A binder for this site on a gammaproteobacterial phosphotransferase faces a mixed chemical problem: an exposed strand offers backbone hydrogen bonds, while the hydrophobic side chains beside it lie among acidic and basic groups that are costly to bury unpaired.

Target sequence: MCLLEAVLAWDEQTIRCTTDSHRDPRNPLRSDERLSALHLCEYGAQAMAVHGGLLARLEHGGTAAPGMLAALREVEFAVERIDDIEGPLTVVAHKKIVGPTGWLYEFEVAAGARWLARGRVSVIRP

Starting minibinder, 64 residues: VTSLELLLVALAAALSKGKSPEDFREAVRIAQKMKDENPDQPYEVSVEETPDGRFRLDIVLKGQ

The predicted pose of the binder on its target:
């Protein structure tokens, strides 16, 4: 299920995506008509996955190597819910470590100048 | 649905009922109970309150 709607920019280290999916009443992650800020972790993870796919096409002409989510670390939230936040979300993911056994990204989610969540997400090769 | 998605759904459901920092701790306790009752759940969950009253969440695959 894709929570991100567009890639605004990317390079070998960073991706920036945008979406309005947090305001969609049909968003399947909603509970009691609310969308918890905890789901911003999934937004961050999806930005990392998209970036991995783009890098694979650039470097090898292929697809990203499969990986298993290993951790969400030190994720801070500025809000409790996001379904009522006006304007698009911007999801930024920065590649920090790439190794043979996995990779680590930092992510940030904001609405305009208002940061909503930030933290680290990592993947291991199974 | 992945084990991480289930954990996030349980945490989100608990948070939707409350508006205070204690609700994050309660959601983590609920998620931990679900994990203990489902031993093939592979993640450890912890929550810390920061000095400025926000919450810091860690969800880490066991052995990482």
């Amino acid at each position: 299920m894709c929570l991100l709607e567009a890639v605004l920019a990317w390079d070998e280290q960073t991706i920036r995506c945008t979406t309005d999916s947090h305001r969609d009443p049909r968003n399947p992650l909603r509970s009691d008509e609310r969308l918890s800020a905890l789901h911003l972790c999934e937004y961050g993870a999806q930005a990392m996955a998209v970036h991995g796919g783009l890098l694979a096409r650039l470097e090898h002409g292929g697809t990203a190597a499969p990986g298993m989510l290993a951790a969400l670390r030190e994720v801070e939230f500025a809000v409790e819910r996001i379904d009522d936040i006006e304007g698009p979300l911007t999801v930024v993911a920065h590649k920090k470590i790439v190794g043979p056994t996995g990779w680590l990204y930092e992510f940030e989610v904001a609405a305009g100048a208002r940061w909503l969540a930030r933290g680290r997400v990592s993947v291991i090769r199974p | 649905v992945t084990s991480l998605e289930l954990l996030l759904v349980a945490l989100a459901a608990a948070l939707s009922k409350g508006k205070s920092p204690e609700d994050f701790r309660e959601a983590v306790r609920i998620a931990q109970k679900m994990k203990d009752e489902n031993p093939d759940q592979p993640y450890e969950v912890s929550v810390e309150e920061t000095p400025d009253g926000r919450f810091r969440l860690d969800i880490v695959l066991k052995g990482q």

At the outset, the binder's second strand pairs with target Ala70 through Val75, and its first helix lies against target Leu38 and His39. All structures and changes in binding described here are computed rather than measured. Each design is built from the best so far, called the reference, and compared with it. Residues belong to the binder unless identified as the target's.

With L11I, A12S and D58I, binding is predicted to be far looser than for the starting reference. Originally, helix residues Leu11 and Ala12 rest on target Leu38 and His39, while Asp58 contacts target Arg73 and hydrogen bonds to the backbone of target Glu74. The design cannot be placed reliably, and the loss cannot be assigned to one replacement.

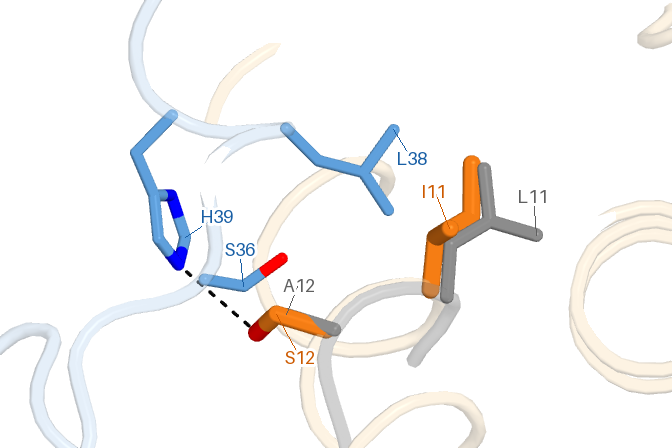
A12S and L11I near target Ser36, Leu38 and His39, with old side chains gray, new ones orange and target residues blue. These views use one predicted model apiece and draw its polar contacts as dashes; some don't hold up in repeat predictions, and the text doesn't count them.

The expected consequence of L57I is preserved binding, and the reference stands. Isoleucine keeps this strand position's contact with target Phe77 and its backbone bond to target Val75, although the bond to target Glu74 disappears. Either aliphatic shape appears acceptable.

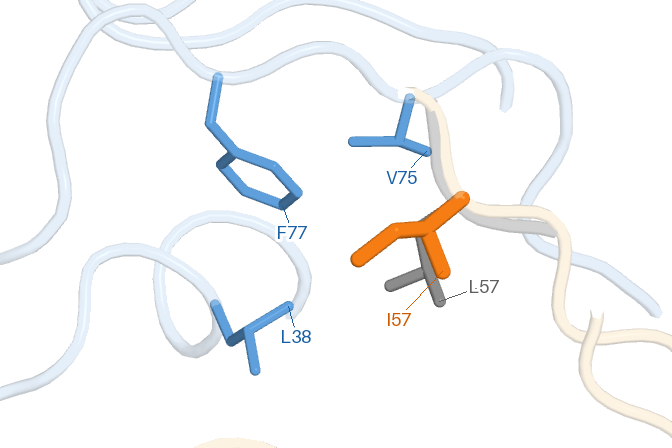
L57I beside target Leu38, Val75 and Phe77.

The design carrying T2S, V9K and G18R is predicted to bind more strongly and becomes the reference. Val9 only grazes target His39, whereas the longer Lys9 also brushes target Pro28 and Leu29. Neither loop position makes steady contact before or after, so the contacts do little to explain the gain.

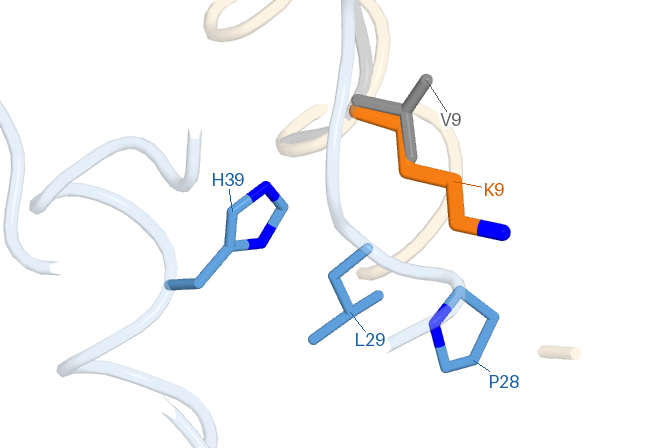
V9K beside target Pro28, Leu29 and His39.

A12I, R54L and I59F give looser modelled binding and are discarded. Ile12 still meets target His39, Leu54 adds target Ala78 to its contact with target Trp115, and Phe59 stays paired with target Leu72. Leu61 loses target Met68, perhaps because added bulk shifts the strand.

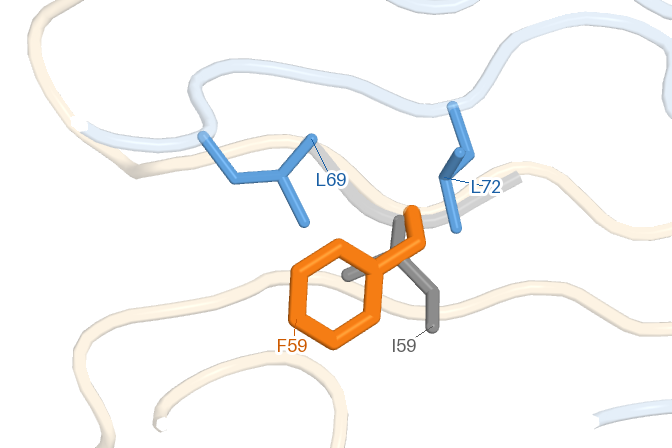
I59F beside target Leu69 and Leu72.

The computed effect of S16R, R56K and L61R is essentially unchanged binding, and none is retained. Arg16 turns a hydrogen bond with target Asp32 into a salt bridge but approaches the like charge of target Arg34. The salt bridge at position 56 moves from target Glu76 to target Glu74, and Arg61 keeps target Met68 and Ala70 while losing target Ile124. Gains and losses may cancel.

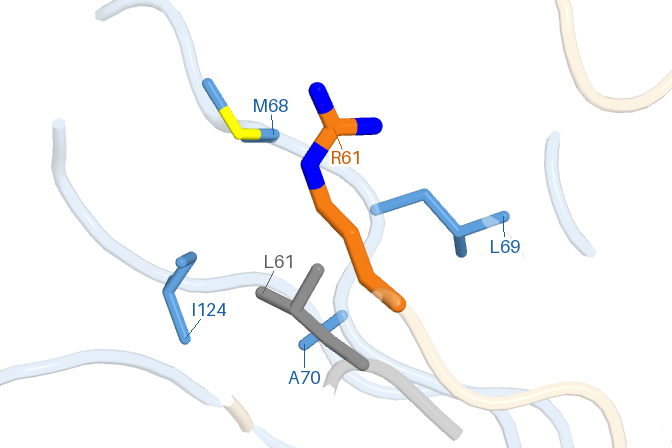
L61R among target Met68, Leu69, Ala70 and Ile124.

R56K alone is expected to bind about as strongly as the reference, which is kept. Lysine again bridges to target Glu74 while lying against target Glu76, suggesting that this acidic pair accepts either cation.

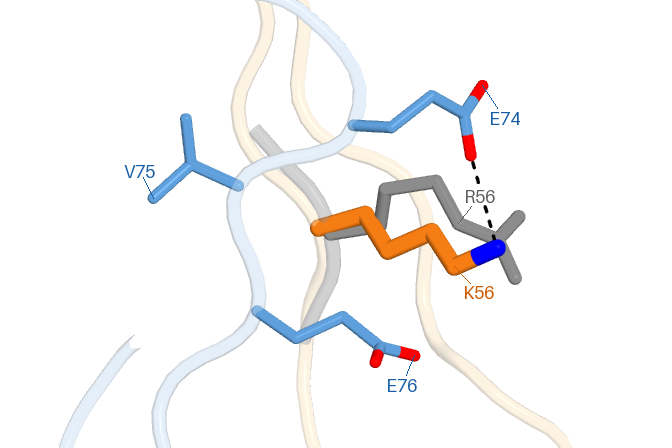
R56K beside target Glu74, Val75 and Glu76.

K19G is predicted to be on par with the reference and is not adopted. Loop residue Lys19 only skims target Glu80, and glycine makes no steady contact, so there is apparently little to lose.

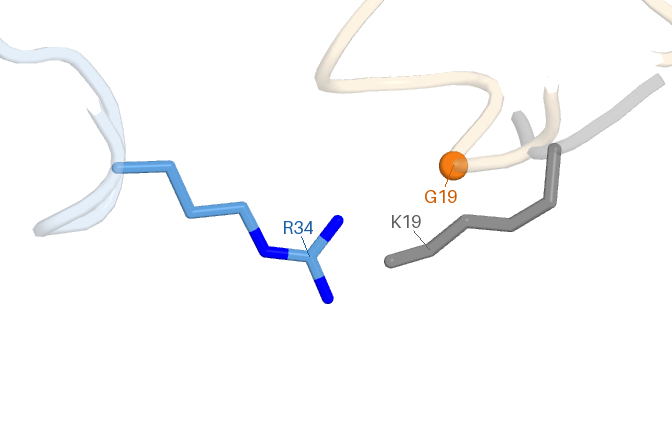
K19G near target Arg34, with the old binder overlaid on the new pose.

The predicted consequence of K19Y, R54L and L61I is weakened binding, leaving the reference in place. The replacements alter peripheral Lys19, the Arg54 contact with target Trp115, and the seat of Leu61 on target Met68, Ala70 and Ile124. No dependable pose emerges to show which matters.

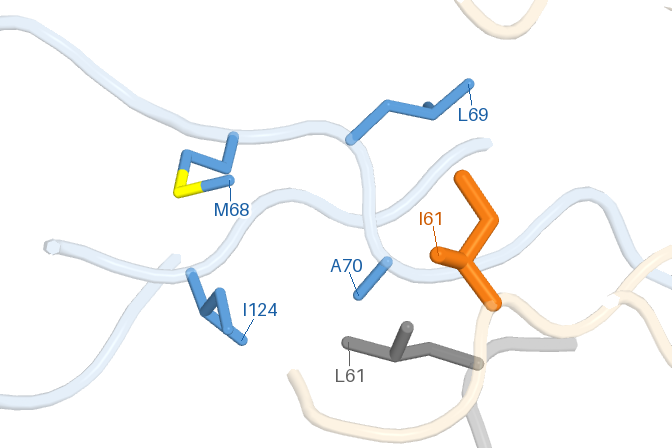
L61I among target Met68, Leu69, Ala70 and Ile124.

The L8Y, K19R and T50K design is computed to bind less strongly and is set aside. Leu8 lightly touches target Leu38, His39, Cys41 and Glu42, and the other two original residues make only marginal contacts. Tyrosine may crowd the helix face, but the new pose is too uncertain to confirm this.

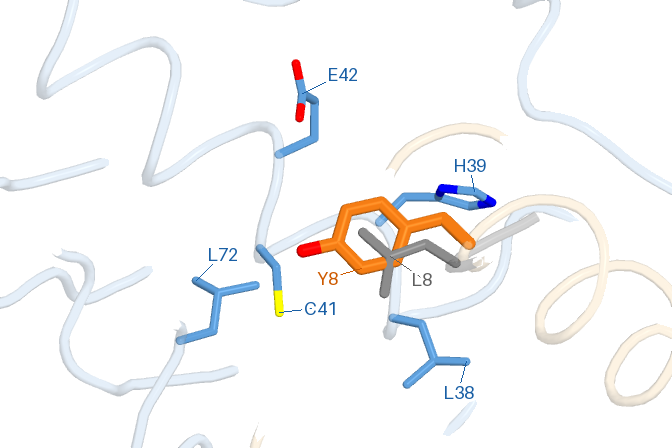
L8Y among target Leu38, His39, Cys41, Glu42 and Leu72.

E5L, K19R and G63D leave predicted binding level with the reference and are not kept. Leu5 exchanges a like-charge approach to target Glu42 for packing against it and target Leu69, while Arg19 and Asp63 make no lasting contact. Leu4 and Leu8 gain contacts, but Leu61 loses target Met68, possibly offsetting the closer helix fit.

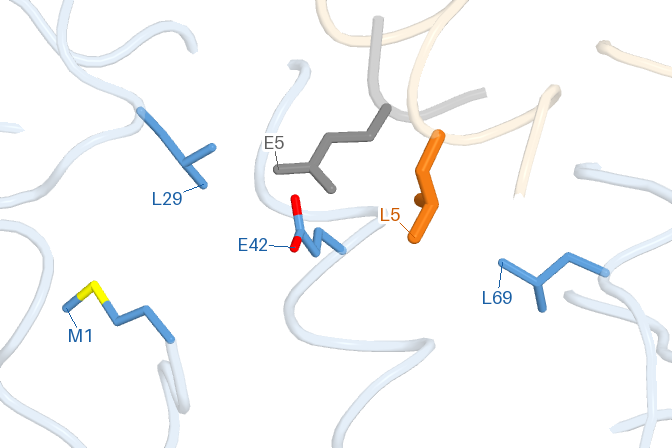
E5L near target Met1, Leu29, Glu42 and Leu69.

The modelled result of S16Y, F24L and Y43V is weakened binding, so the reference holds. Tyr16 lies on target Arg34 in place of serine's hydrogen bond to target Asp32. Shrinking Phe24 removes its contact with target Leu38, and shrinking Tyr43 removes both packing and a hydrogen bond to target Leu69. The smaller side chains plausibly lack the necessary reach.

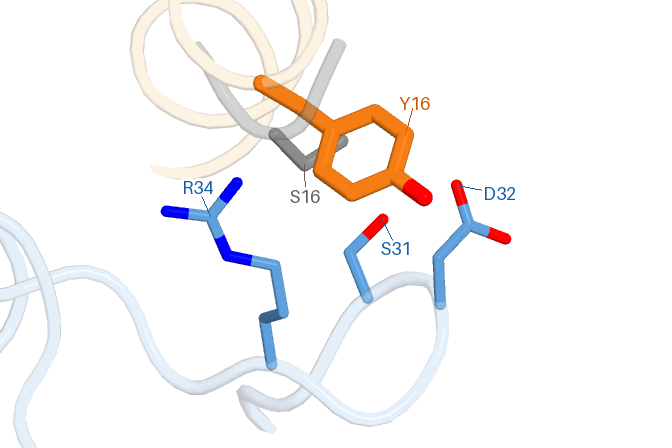
S16Y beside target Ser31, Asp32 and Arg34.

With L8I, A12K and L57Y, the design is expected to bind less strongly and is dropped. It changes the branching of Leu8, puts a charge where Ala12 meets target His39, and puts a phenol where Leu57 meets target Phe77. Any of these could disturb the fit, but no reliable pose is available.

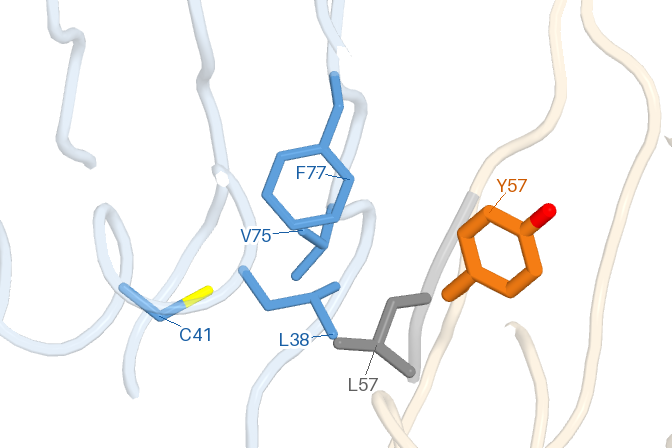
L57Y among target Leu38, Cys41, Val75 and Phe77.

E22L gives tighter predicted binding and enters the reference. Glu22 has no steady partner, whereas leucine in this loop rests against target Glu80. The benefit may come from added packing, from removing a negative charge near a carboxylate, or both. It comes even though Arg54 loses target Trp115.

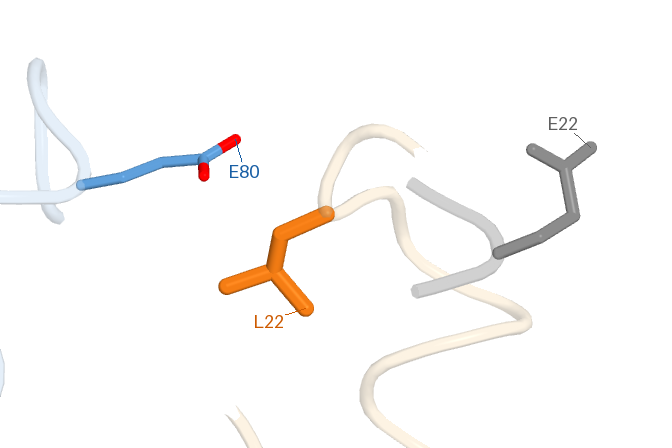
E22L near target Glu80, with the old binder overlaid on the new pose.

The computed consequence of E5Y, R56Y and L61M is greatly weakened binding, and the design is rejected. Tyr5 removes the like charge near target Glu42 and adds target Met1. Tyr56 still touches target Glu74 and Glu76 but cannot form a salt bridge, Met61 loses target Met68, and Leu57 loses its backbone bond to target Glu74. Erosion along the strand probably outweighs the new helix contacts.

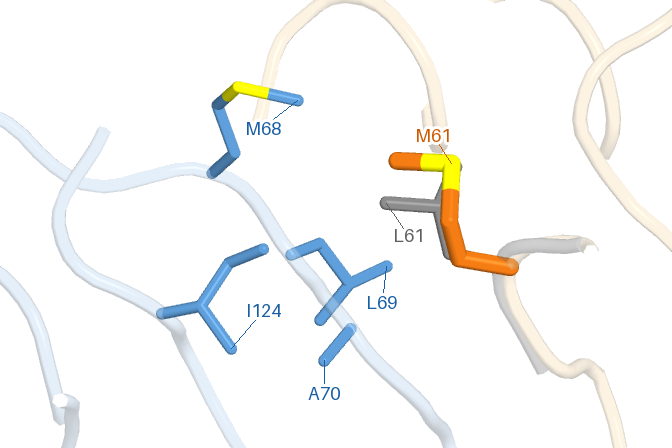
L61M among target Met68, Leu69, Ala70 and Ile124.

The L11R, L57R and V60S design is predicted to bind far less strongly and is also discarded. Arginines replace the leucines on target Leu38 and Phe77, and serine replaces the valine on target Ala71 and Arg73. Charge in a hydrophobic patch is a plausible cause, although the complex cannot be modelled confidently.

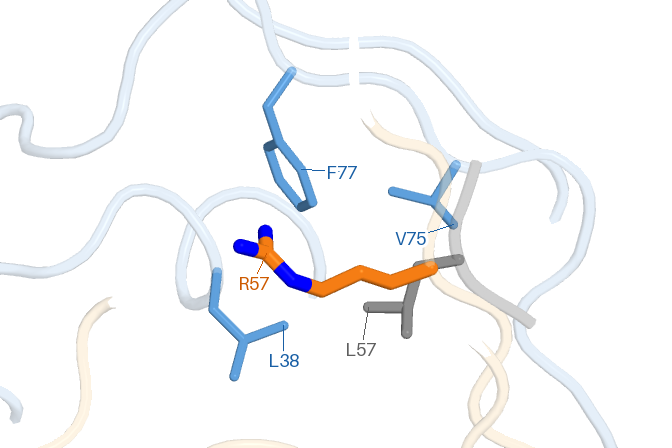
L57R beside target Leu38, Val75 and Phe77.

A13E, R56K and L61R yield tighter modelled binding, and all are carried forward. Lys56 shifts the salt bridge to target Glu74, Arg61 preserves leucine's contacts with target Met68 and Ala70, and Ala12 gains target Leu38. Glu13 replaces a noncontacting alanine and approaches the like charge of target Asp32. The two strand replacements appeared earlier in a neutral design, and the contacts leave this gain largely unexplained.

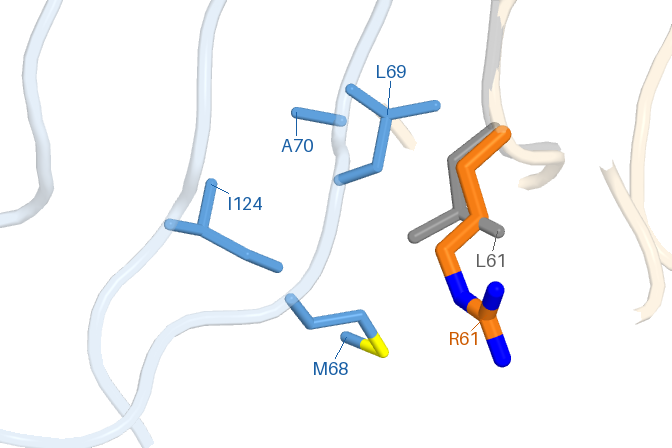
L61R beside target Met68, Leu69, Ala70 and Ile124.

The expected effect of S16R, D23A and N38H is sharply weakened binding, and the reference remains. Arg16 gains a salt bridge to target Asp32, while positions 23 and 38 stay out of contact. Pro21 and Leu22, however, lose target Glu80 and Val79, respectively. Replacing neighboring Asp23 may reshape that loop, though its effect is not isolated.

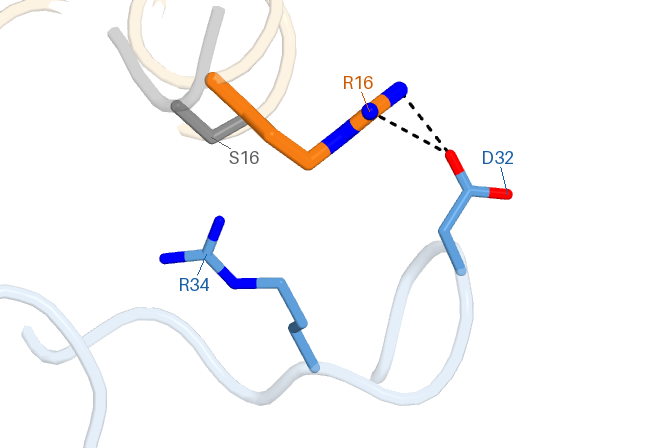
S16R beside target Asp32 and Arg34.

The design with E5A, S20D and K33R is computed to bind more strongly and becomes the reference. Glu5 lies on target Leu29, whereas alanine only brushes target Leu29, His39 and Glu42. Leu4 now reaches target Glu42, and Leu8 gains target Leu38 and His39, suggesting that a small neutral residue lets the helix settle. Asp20 introduces a like charge near target Glu80, and Arg33 makes no steady contact.

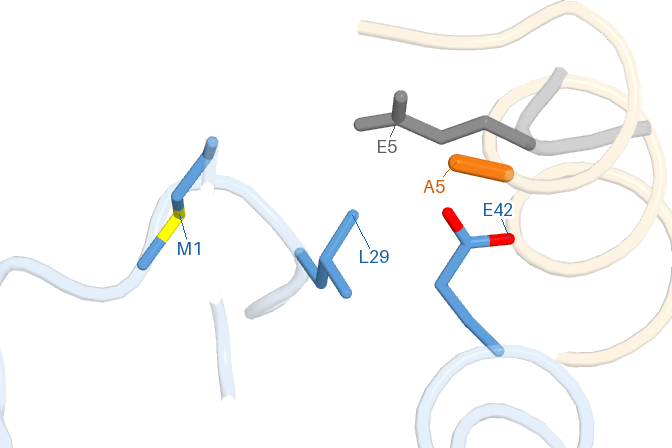
E5A near target Met1, Leu29 and Glu42.

S2E, E13A and R61M give far looser predicted binding and are not retained. In the reference, Ser2 hydrogen bonds to target Glu42 and Glu13 to target Ser31. Both bonds vanish, and Leu4, Leu8 and Leu22 each lose packing. Met61 keeps arginine's contacts, which points toward the lost polar bonds without excluding a role for methionine.

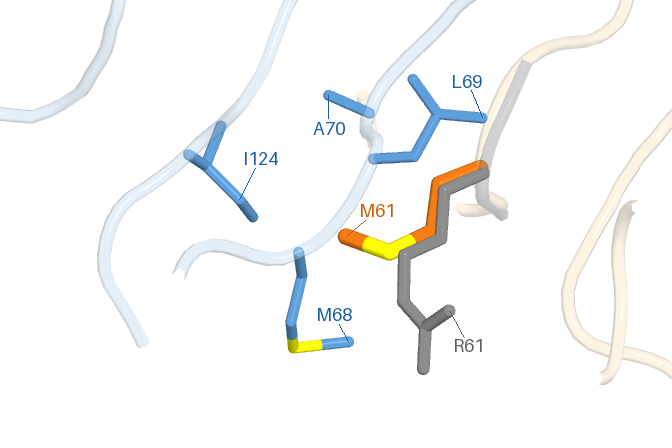
R61M among target Met68, Leu69, Ala70 and Ile124.

The best design overall is the reference established by E5A, S20D and K33R, which also carries T2S, V9K, A13E, G18R, E22L, R56K and L61R. It is predicted to bind far more strongly than the start, with a confidently modelled interface.

Final sequence: VSSLALLLKALAEALSKRKDPLDFREAVRIAQRMKDENPDQPYEVSVEETPDGRFKLDIVRKGQ

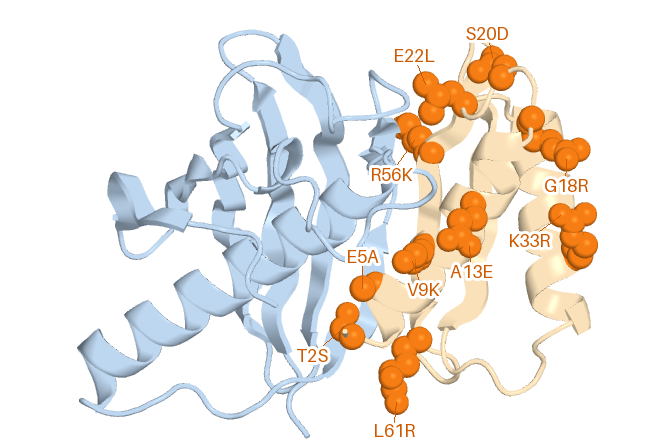
The final complex, with the target pale blue, the binder pale orange and side chains that differ from the start as orange spheres.

For this target, the predictions favor a strand whose positions 57, 59 and 61 pair with the target backbone. They favor lysine or arginine at 56 facing target Glu74 and Glu76, leucine or isoleucine at 57 on target Phe77, the original Asp58, Ile59 and Val60, and leucine or arginine at 61 on target Met68. Beside the strand, Leu4, Leu8 and Leu11 form the helix's hydrophobic face, and Tyr43 engages target Leu69. At the rim, the best model has a small Ala5 and hydrogen bonds from Ser2, Lys9 and Glu13. Leucine at 22, against target Val79 and Glu80, is the only replacement predicted to improve binding when tested alone.

The predictions disfavor designs that put arginine at 11 and 57, remove the cation at 56, replace Leu8 or Ala12, shrink the aromatics at 24 and 43, place methionine at 61, or give up the rim hydrogen bonds. These cautions rest on combined replacements, so individual contributions remain uncertain. Neither design with a salt bridge from position 16 improves predicted binding, which suggests that preserving the strand, helix and loop contacts together matters more than adding one attractive pair.